User: The target is flavodoxin: MASVKVVFATITGNNEDVADIIAEALENKGITVDVEEISQVDAFDLEEFDGVIVCPYTYDEGALPDEGMDFYEDLADVDLSGKVYGVAGSGDTFYGEYFCTAVDDFGTQLAKAGATKGAENVKINLAPDSDEDIEILENFAGEFAAKLEEN
The starting binder is this 92-residue minibinder: PRERVKNPLIKRIQNLVKKLDKKLIKPSFRVIREILKEIEEKDKKLDKVLDENEEDVEEYLEDLEKAKSSKEAKDALRKILKLFSKVIPLPQ

This is the structural model for those sequences.
């Protein structure tokens, strides 16, 4: 049975909602999912999972979540070869070119750790509460699950 | 268009969430009520959000007051921040 760690960082709860929608979609496909706040996750424990999904907020000027900096930095020392990764986050389009750039940064870091991309990055504006947002996240979970199965 | 806003009252709520642990739940209930009262006095835009969502705000404050874990307390405070994120830019 495949196992996935879903790691979120949120200010408003919207990125926890992103994580929960993805987790439910994966669980409906028979995948075991563990959802946890980024501040409580040791990046070295990711080696125990078949896949990892990160759901980060983006701070001012594109900065990463403060409470996720240890996790992010530790990824440089973790070997995720053979694992599948995905990144999906909620931001605010007010920030223009910085909108959801933490999603891109975590994706780059996970790829550098050796993980294989499981789905295209997802960037949601504000709460993931429209039918379209939910469909996007469910499709992300579906692509991720398919990649996880072939890996 | 929404302008970039540095709001010290919103930052106080964000810091409250970040520092919250189980022993701080009761103090955090007092602190958030003080912050919301200050918003009502000093920030007409955010006060309008509180007025328009009065029932939700009361529910979230009750959830915080009755919270038995840091997760429950953080969830309640995050829902208050979520109301404001519709009118000022915030990290999500």
């Amino acid at each position: 049975m495949a196992s996935v760690k879903v790691v979120f960082a949120t200010i408003t709860g919207n990125n926890e909602d992103v994580a929960d929608i993805i987790a439910e979609a994966l669980e409906n496909k028979g995948i075991t999912v563990d959802v946890e706040e980024i501040s409580q996750v040791d990046a070295f424990d990711l080696e125990e999972f078949d896949g990892v999904i990160v759901c980060p907020y983006t701070y001012d000027e594109g900065a990463l979540p403060d409470e996720g900096m240890d996790f992010y930095e530790d990824l440089a020392d973790v070997d995720l070869s053979g694992k599948v990764y995905g990144v999906a986050g909620s931001g605010d389009t007010f920030y223009g070119e910085y909108f959801c750039t933490a999603v891109d940064d975590f994706g780059t870091q996970l790829a550098k750790a050796g993980a294989t991309k499981g789905a295209e990055n997802v960037k949601i504006n504000l709460a993931p509460d429209s039918d379209e947002d939910i469909e996007i996240l469910e499709n992300f979970a579906g692509e991720f699950a398919a990649k996880l199965e072939e890996n | 268009p929404r302008e970039r806003v540095k709001n010290p009252l919103i930052k106080r709520i964000q810091n409250l969430v970040k520092k919250l642990d189980k022993k701080l739940i009761k103090p955090s209930f007092r602190v958030i009520r003080e912050i919301l009262k200050e918003i009502e006095e000093k920030d007409k835009k955010l006060d309008k959000v509180l007025d328009e969502n009065e029932e939700d705000v009361e529910e979230y404050l009750e959830d915080l007051e009755k919270a038995k874990s840091s997760k429950e307390a953080k969830d309640a405070l995050r829902k208050i921040l979520k109301l404001f994120s519709k009118v000022i830019p915030l990290p999500q």
Where do they meet?

Reply: The site centres on the target's Thr10–Gly13 loop and Asn14, bordered by aromatic Tyr59, Phe94 and Tyr95 and acidic Glu16, Asp17, Glu37 and Asp66. All structures and binding effects here are computed predictions, not measurements.

User: The first trial changes the binder's Ile10→Val and Lys18→Met in helix 1. Only Lys18 makes steady contact, a salt bridge to target Asp66. Does affinity improve?

Reply: Yes, predicted affinity improves, making this the working design. Neither new residue has a steady contact, but binder Lys6 now meets target Phe94. The salt bridge seems dispensable.

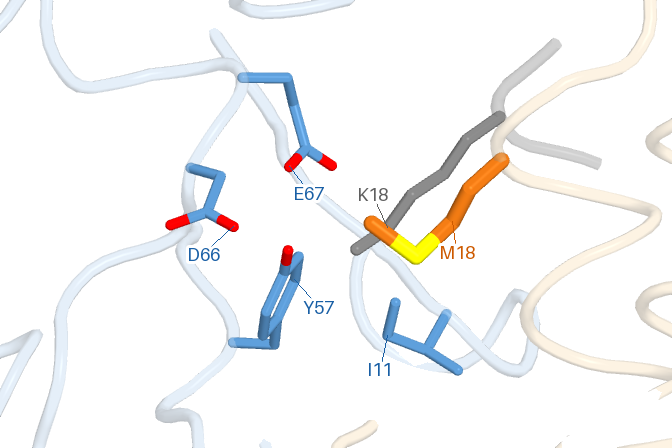
Lys18→Met near target Ile11 and Asp66, with the old side chain gray, the new orange and target residues blue. In every panel, a dashed line is a polar contact in that particular model; a bond that most other predictions lack is treated as absent in the text.

User: Do Gln14→Leu and Asp75→Glu help or hurt? Gln14 rests on target Ile11; Asp75, in helix 4, faces like-charged target Glu16.

Reply: They hurt predicted binding. Both contacts persist, but binder Leu81 leaves target Ile11 and binder Lys71 loses its salt bridge to target Glu16, possibly explaining the decline.

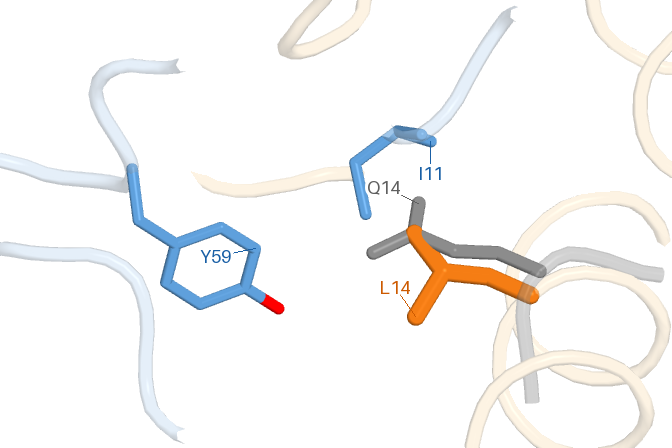
Gln14→Leu beside target Ile11 and Tyr59.

User: Take Glu3→Phe, Lys6→Ile and Gln92→Arg. Glu3 has no steady partner, Lys6 touches target Phe94, and C-terminal Gln92 hydrogen-bonds to target Thr10, Ile11, Thr12 and Asn14. Is binding favoured?

Reply: It is strongly disfavoured in the prediction, with no reliable binding arrangement. Arginine may be too long for Gln92's niche, though the substitutions cannot be separated.

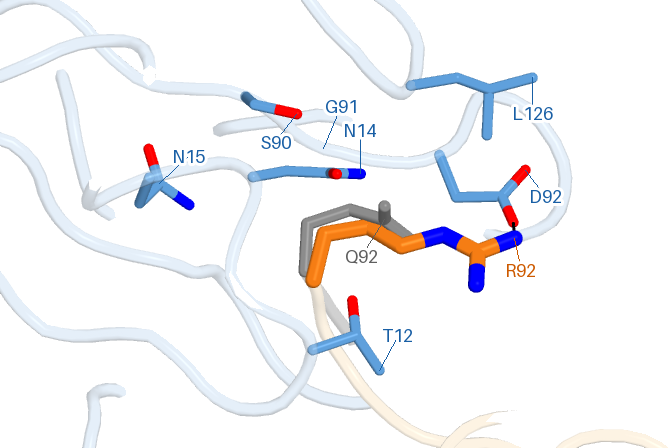
Gln92→Arg among target Thr12, Asn14 and Leu126.

User: Do Lys71→Asp and Lys82→Tyr improve affinity? These helix 4 lysines pair with target Glu16 and Asp17 respectively, and Lys82 hydrogen-bonds to target Asn14.

Reply: No, predicted affinity drops sharply, and placement becomes uncertain. Aspartate may repel target Glu16, and tyrosine may fit poorly.

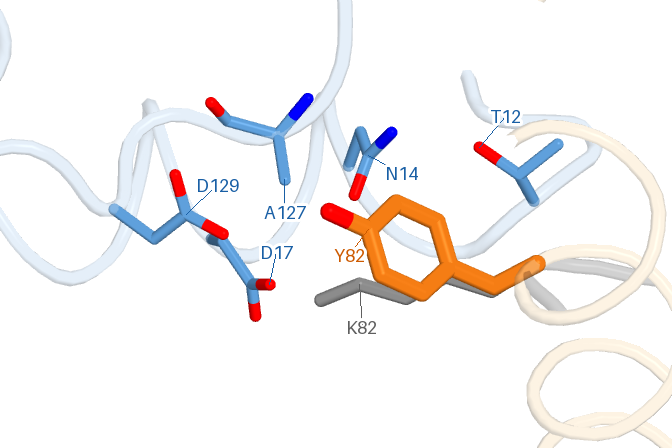
Lys82→Tyr, overlaid on the earlier pose, near target Asn14 and Asp17.

User: Does Lys82→Arg, at that same Asn14 and Asp17 patch, help or hurt alongside Glu65→Ala, a non-contacting helix 3 position?

Reply: The pair hurts modelled binding. Arg82 keeps both interactions and adds hydrogen bonds to the target's Thr12 and Gly13 backbone, while binder Lys6 leaves target Phe94. The contacts don't clearly explain the loss.

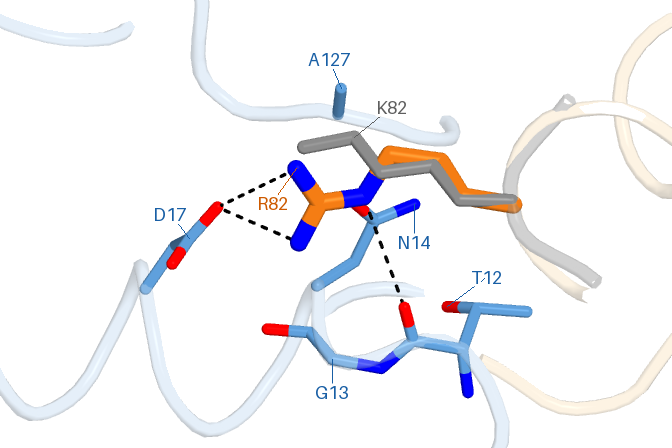
Lys82→Arg beside target Thr12, Gly13, Asn14 and Asp17.

User: Is binding favoured by Leu81→Thr, Lys82→Tyr and Pro89→Lys? Besides Lys82's polar contacts, Leu81 leans on target Ile11, and Pro89, in the tail, on target Phe94.

Reply: It is heavily disfavoured, with no dependable modelled complex. Making two nonpolar contacts polar could be responsible, as could the tyrosine.

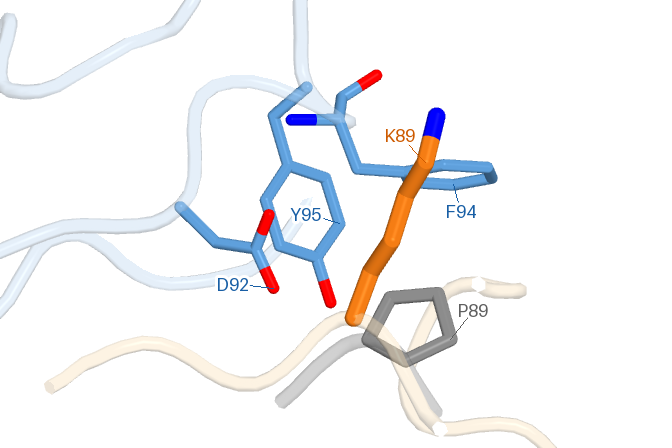
Pro89→Lys, overlaid on the earlier pose, near target Phe94 and Tyr95.

User: Does affinity improve with Leu81→Ala, Lys82→Asn and Pro89→Asp at those same three contacts, plus Glu3→Ser, which lacks one?

Reply: No, predicted affinity falls steeply, and docking is unresolved. Alanine may not reach target Ile11, and aspartate is probably a poor partner for target Phe94.

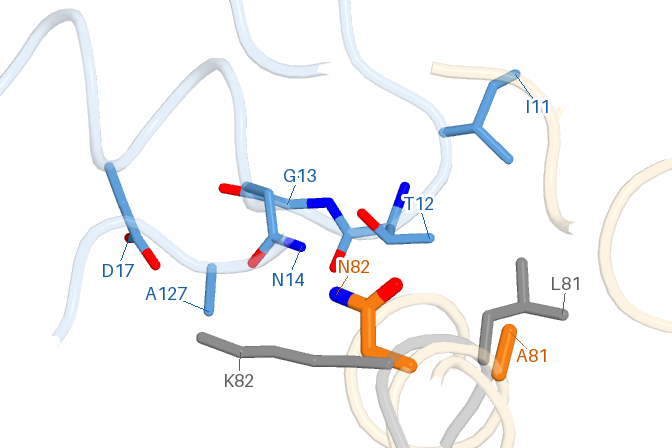
Lys82→Asn and Leu81→Ala, overlaid on the earlier pose, near target Ile11 and Asn14.

User: Do Arg4→Ala, Leu20→Gly, Lys37→Glu and Ser70→Ala help or hurt? These positions, in the N-terminal loop and helices 1, 2 and 4, currently lack steady contacts.

Reply: They help predicted binding and join the working design. Ala4 meets target Phe94; binder Val17, Met18 and Lys74 gain contacts with target Ile11, Asp66 and Glu37 respectively. The binder may settle differently, but no single substitution earns the credit.

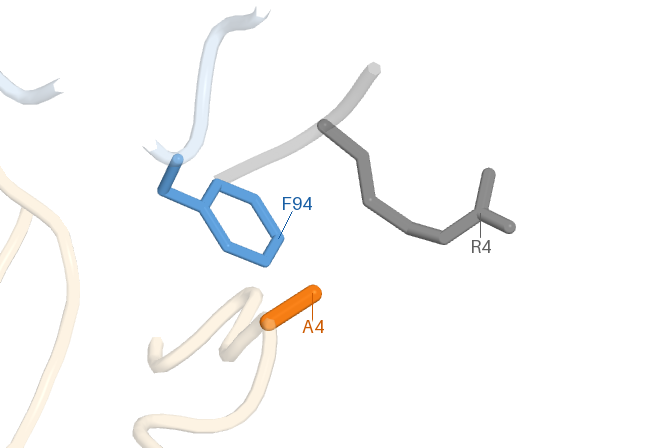
Arg4→Ala beside target Phe94, with the old binder overlaid on the new pose.

User: Do Ala4→Leu, Leu81→Asp and Leu90→Tyr favour binding? Ala4 contacts target Phe94, Leu81 contacts target Ile11, and Leu90, in the tail, grazes target Thr12, Asp92 and Tyr95.

Reply: They greatly disfavour predicted binding, leaving the arrangement uncertain. A charge against Ile11 is plausibly costly, and the larger side chains may crowd the interface.

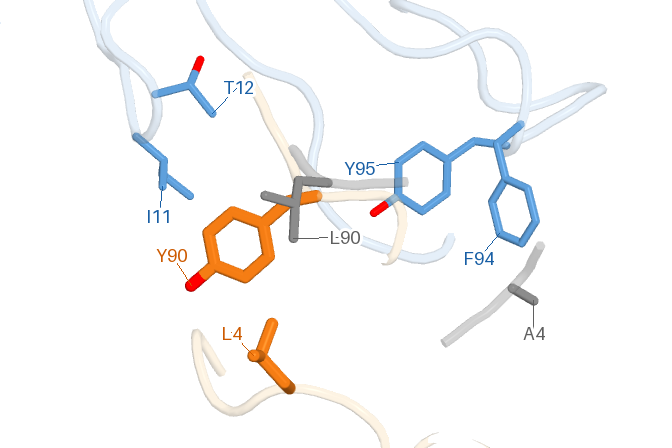
Leu90→Tyr and Ala4→Leu near target Thr12, Phe94 and Tyr95.

User: Do Lys74→Arg, Asp75→Glu and Arg78→Gln improve affinity? In helix 4, Lys74 and Arg78 pair with target Glu37, and Asp75 faces target Glu16. Arg78 also lies along target Thr10–Gly13, hydrogen-bonding to Thr10's backbone.

Reply: No, predicted affinity plunges, with no trustworthy placement. Glutamine lacks arginine's charge and reach, which probably matters more than the two conservative substitutions.

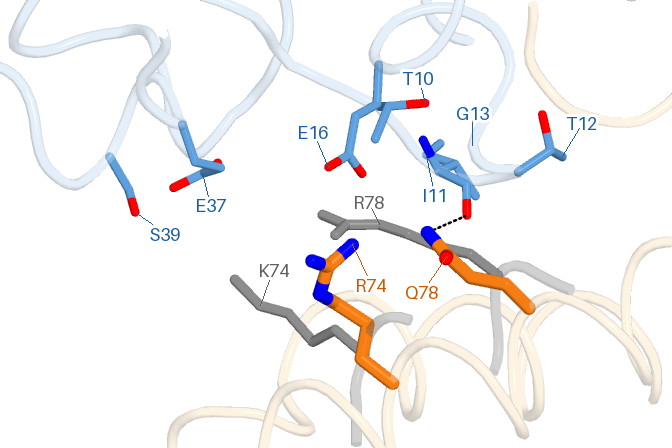
Arg78→Gln and Lys74→Arg near target Thr10–Gly13 and Glu37.

User: Do Gln14→Met, Arg78→Ser, Lys82→Leu and Pro89→Glu help or hurt? On the target, Gln14 brushes Ile11 and Tyr59, Arg78 spans the loop and Glu37, Lys82 holds Asn14 and Asp17, and Pro89 meets Phe94 and Tyr95.

Reply: They hurt badly in the prediction, and no convincing complex emerges. Losing Arg78 or Pro89 could be enough, but four simultaneous substitutions obscure the cause.

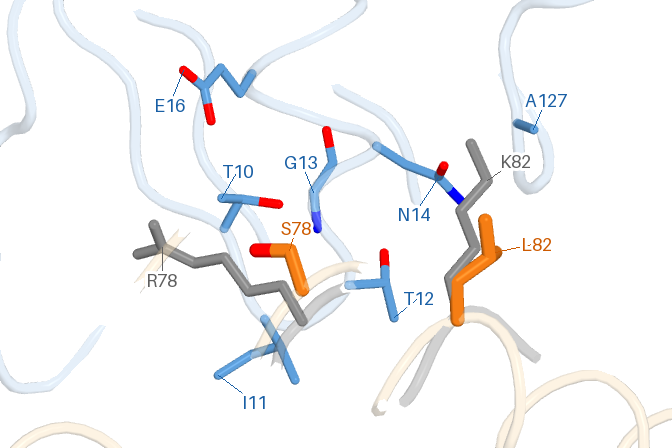
Arg78→Ser and Lys82→Leu, overlaid on the earlier pose, near target Thr10–Asn14.

User: Is binding favoured by Met18→Glu and Arg78→Thr? Met18 now touches target Ile11, Tyr59 and Asp66; Arg78 still spans the loop and Glu37.

Reply: Predicted binding is strongly disfavoured. Thr78 touches only target Ile11 and Thr12, Glu18 approaches like-charged target Asp66, and salt bridges from binder Lys11, Lys71 and Lys74 vanish. Making the binder more negative probably suits this acidic surface poorly.

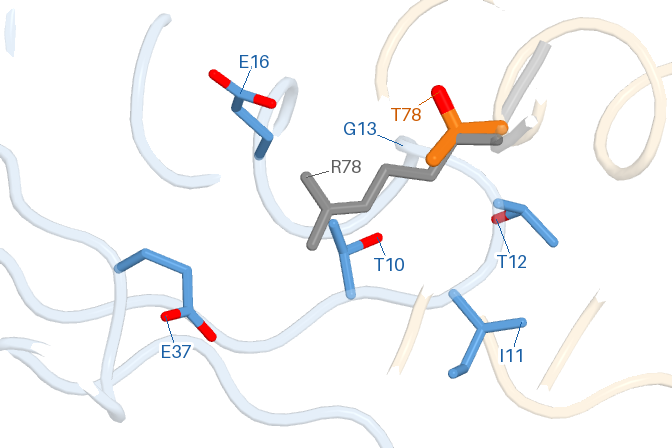
Arg78→Thr beside target Ile11, Thr12 and Glu37.

User: Do Arg33→Lys, Tyr60→Trp and Lys82→Leu improve affinity? The first two, in helices 2 and 3, lack steady contacts; Lys82 still holds target Asn14 and Asp17.

Reply: Yes, predicted affinity improves, and all three enter the working design. Leu82 settles against target Thr12, and binder Gln14 hydrogen-bonds to target Tyr59. Nonpolar packing may replace the polar contacts, though the distant substitutions could contribute.

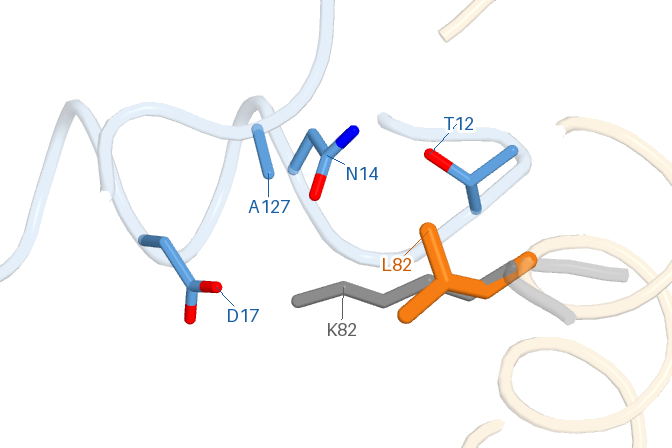
Lys82→Leu near target Thr12, Asn14 and Asp17.

User: Do Arg78→Ala and Pro89→Val help or hurt? Arg78 engages target Thr10–Thr12 and Glu37; Pro89 lies against target Phe94 and Tyr95.

Reply: They severely hurt predicted binding, leaving no clear placement. Alanine cannot make arginine's salt bridge, and valine may loosen a tail that proline stiffens.

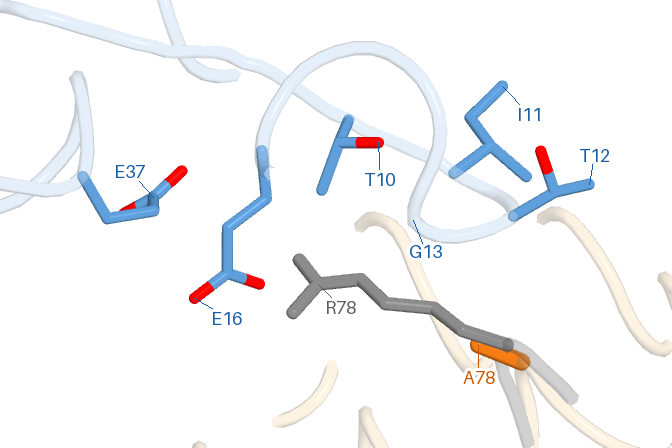
Arg78→Ala near target Thr10–Gly13 and Glu37.

User: Do Pro89→Leu and Gln92→Met favour binding? Pro89 meets those same aromatics, while Gln92 hydrogen-bonds to the target's loop and Asn14 and nestles against its Ser90, Gly91 and Leu126.

Reply: They disfavour predicted binding by a wide margin, with docking again uncertain. Methionine lacks glutamine's hydrogen-bonding amide and leucine lacks proline's rigidity; either could matter.

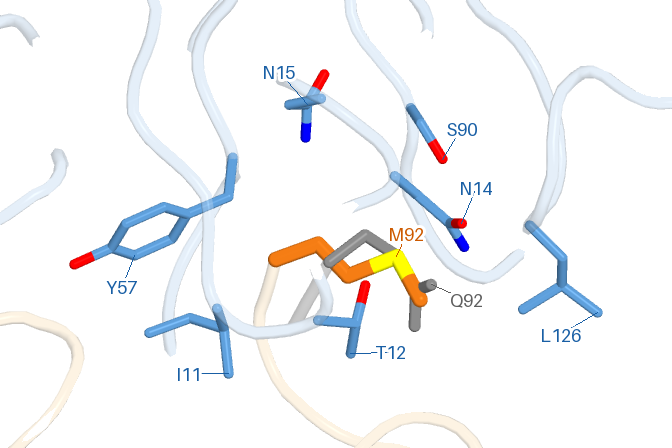
Gln92→Met, overlaid on the earlier pose, near target Thr12, Asn14 and Leu126.

User: Do Arg2→Ile and Gln14→Glu improve affinity? Arg2, in the N-terminal loop, touches target Phe94; Gln14 hydrogen-bonds to target Tyr59.

Reply: Yes, predicted affinity improves, and both are kept. Ile2 lies against target Tyr95 and Tyr98, while Glu14 retains the hydrogen bond. Binder Val5 reaches target Phe94, and binder Lys6 pairs with target Asp60. Better coverage of the aromatic patch may explain the gain.

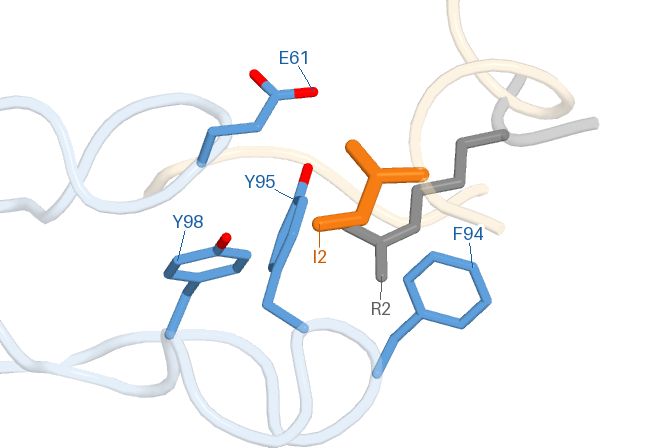
Arg2→Ile near target Phe94, Tyr95 and Tyr98.

User: Which design is best overall?

Reply: This latest working design, predicted to bind far better than the start: PIEAVKNPLVKRIENLVMKGDKKLIKPSFRVIKEILEEIEEKDKKLDKVLDENEEDVEEWLEDLEKAKSAKEAKDALRKILLLFSKVIPLPQ

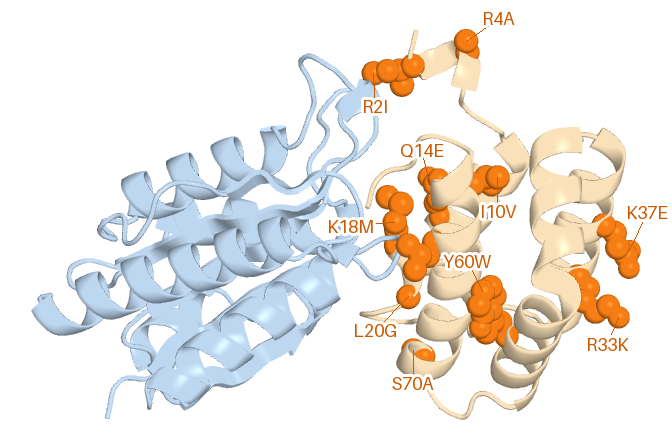
The final complex, with the target pale blue, the binder pale orange and side chains differing from the start as orange spheres.

User: What does this target want from a binder?

Reply: The predictions favour Arg78 reaching across the target's Thr10 loop to Glu37, Gln92 hydrogen-bonding to that loop and Asn14, Leu81 against target Ile11, and Pro89 against target Phe94 and Tyr95. Every trial replacing one of these fares much worse, although always with accompanying substitutions.

Around that core, they favour nonpolar side chains at binder positions 2, 5, 18 and 82, a hydrogen-bond partner for target Tyr59 at 14, and lysines at 6, 11, 71 and 74 facing the target's acids. They argue against shortening Arg78, putting polar groups at 81, replacing Pro89 or Gln92, using tyrosine at 82, and adding acids at 18 or 71.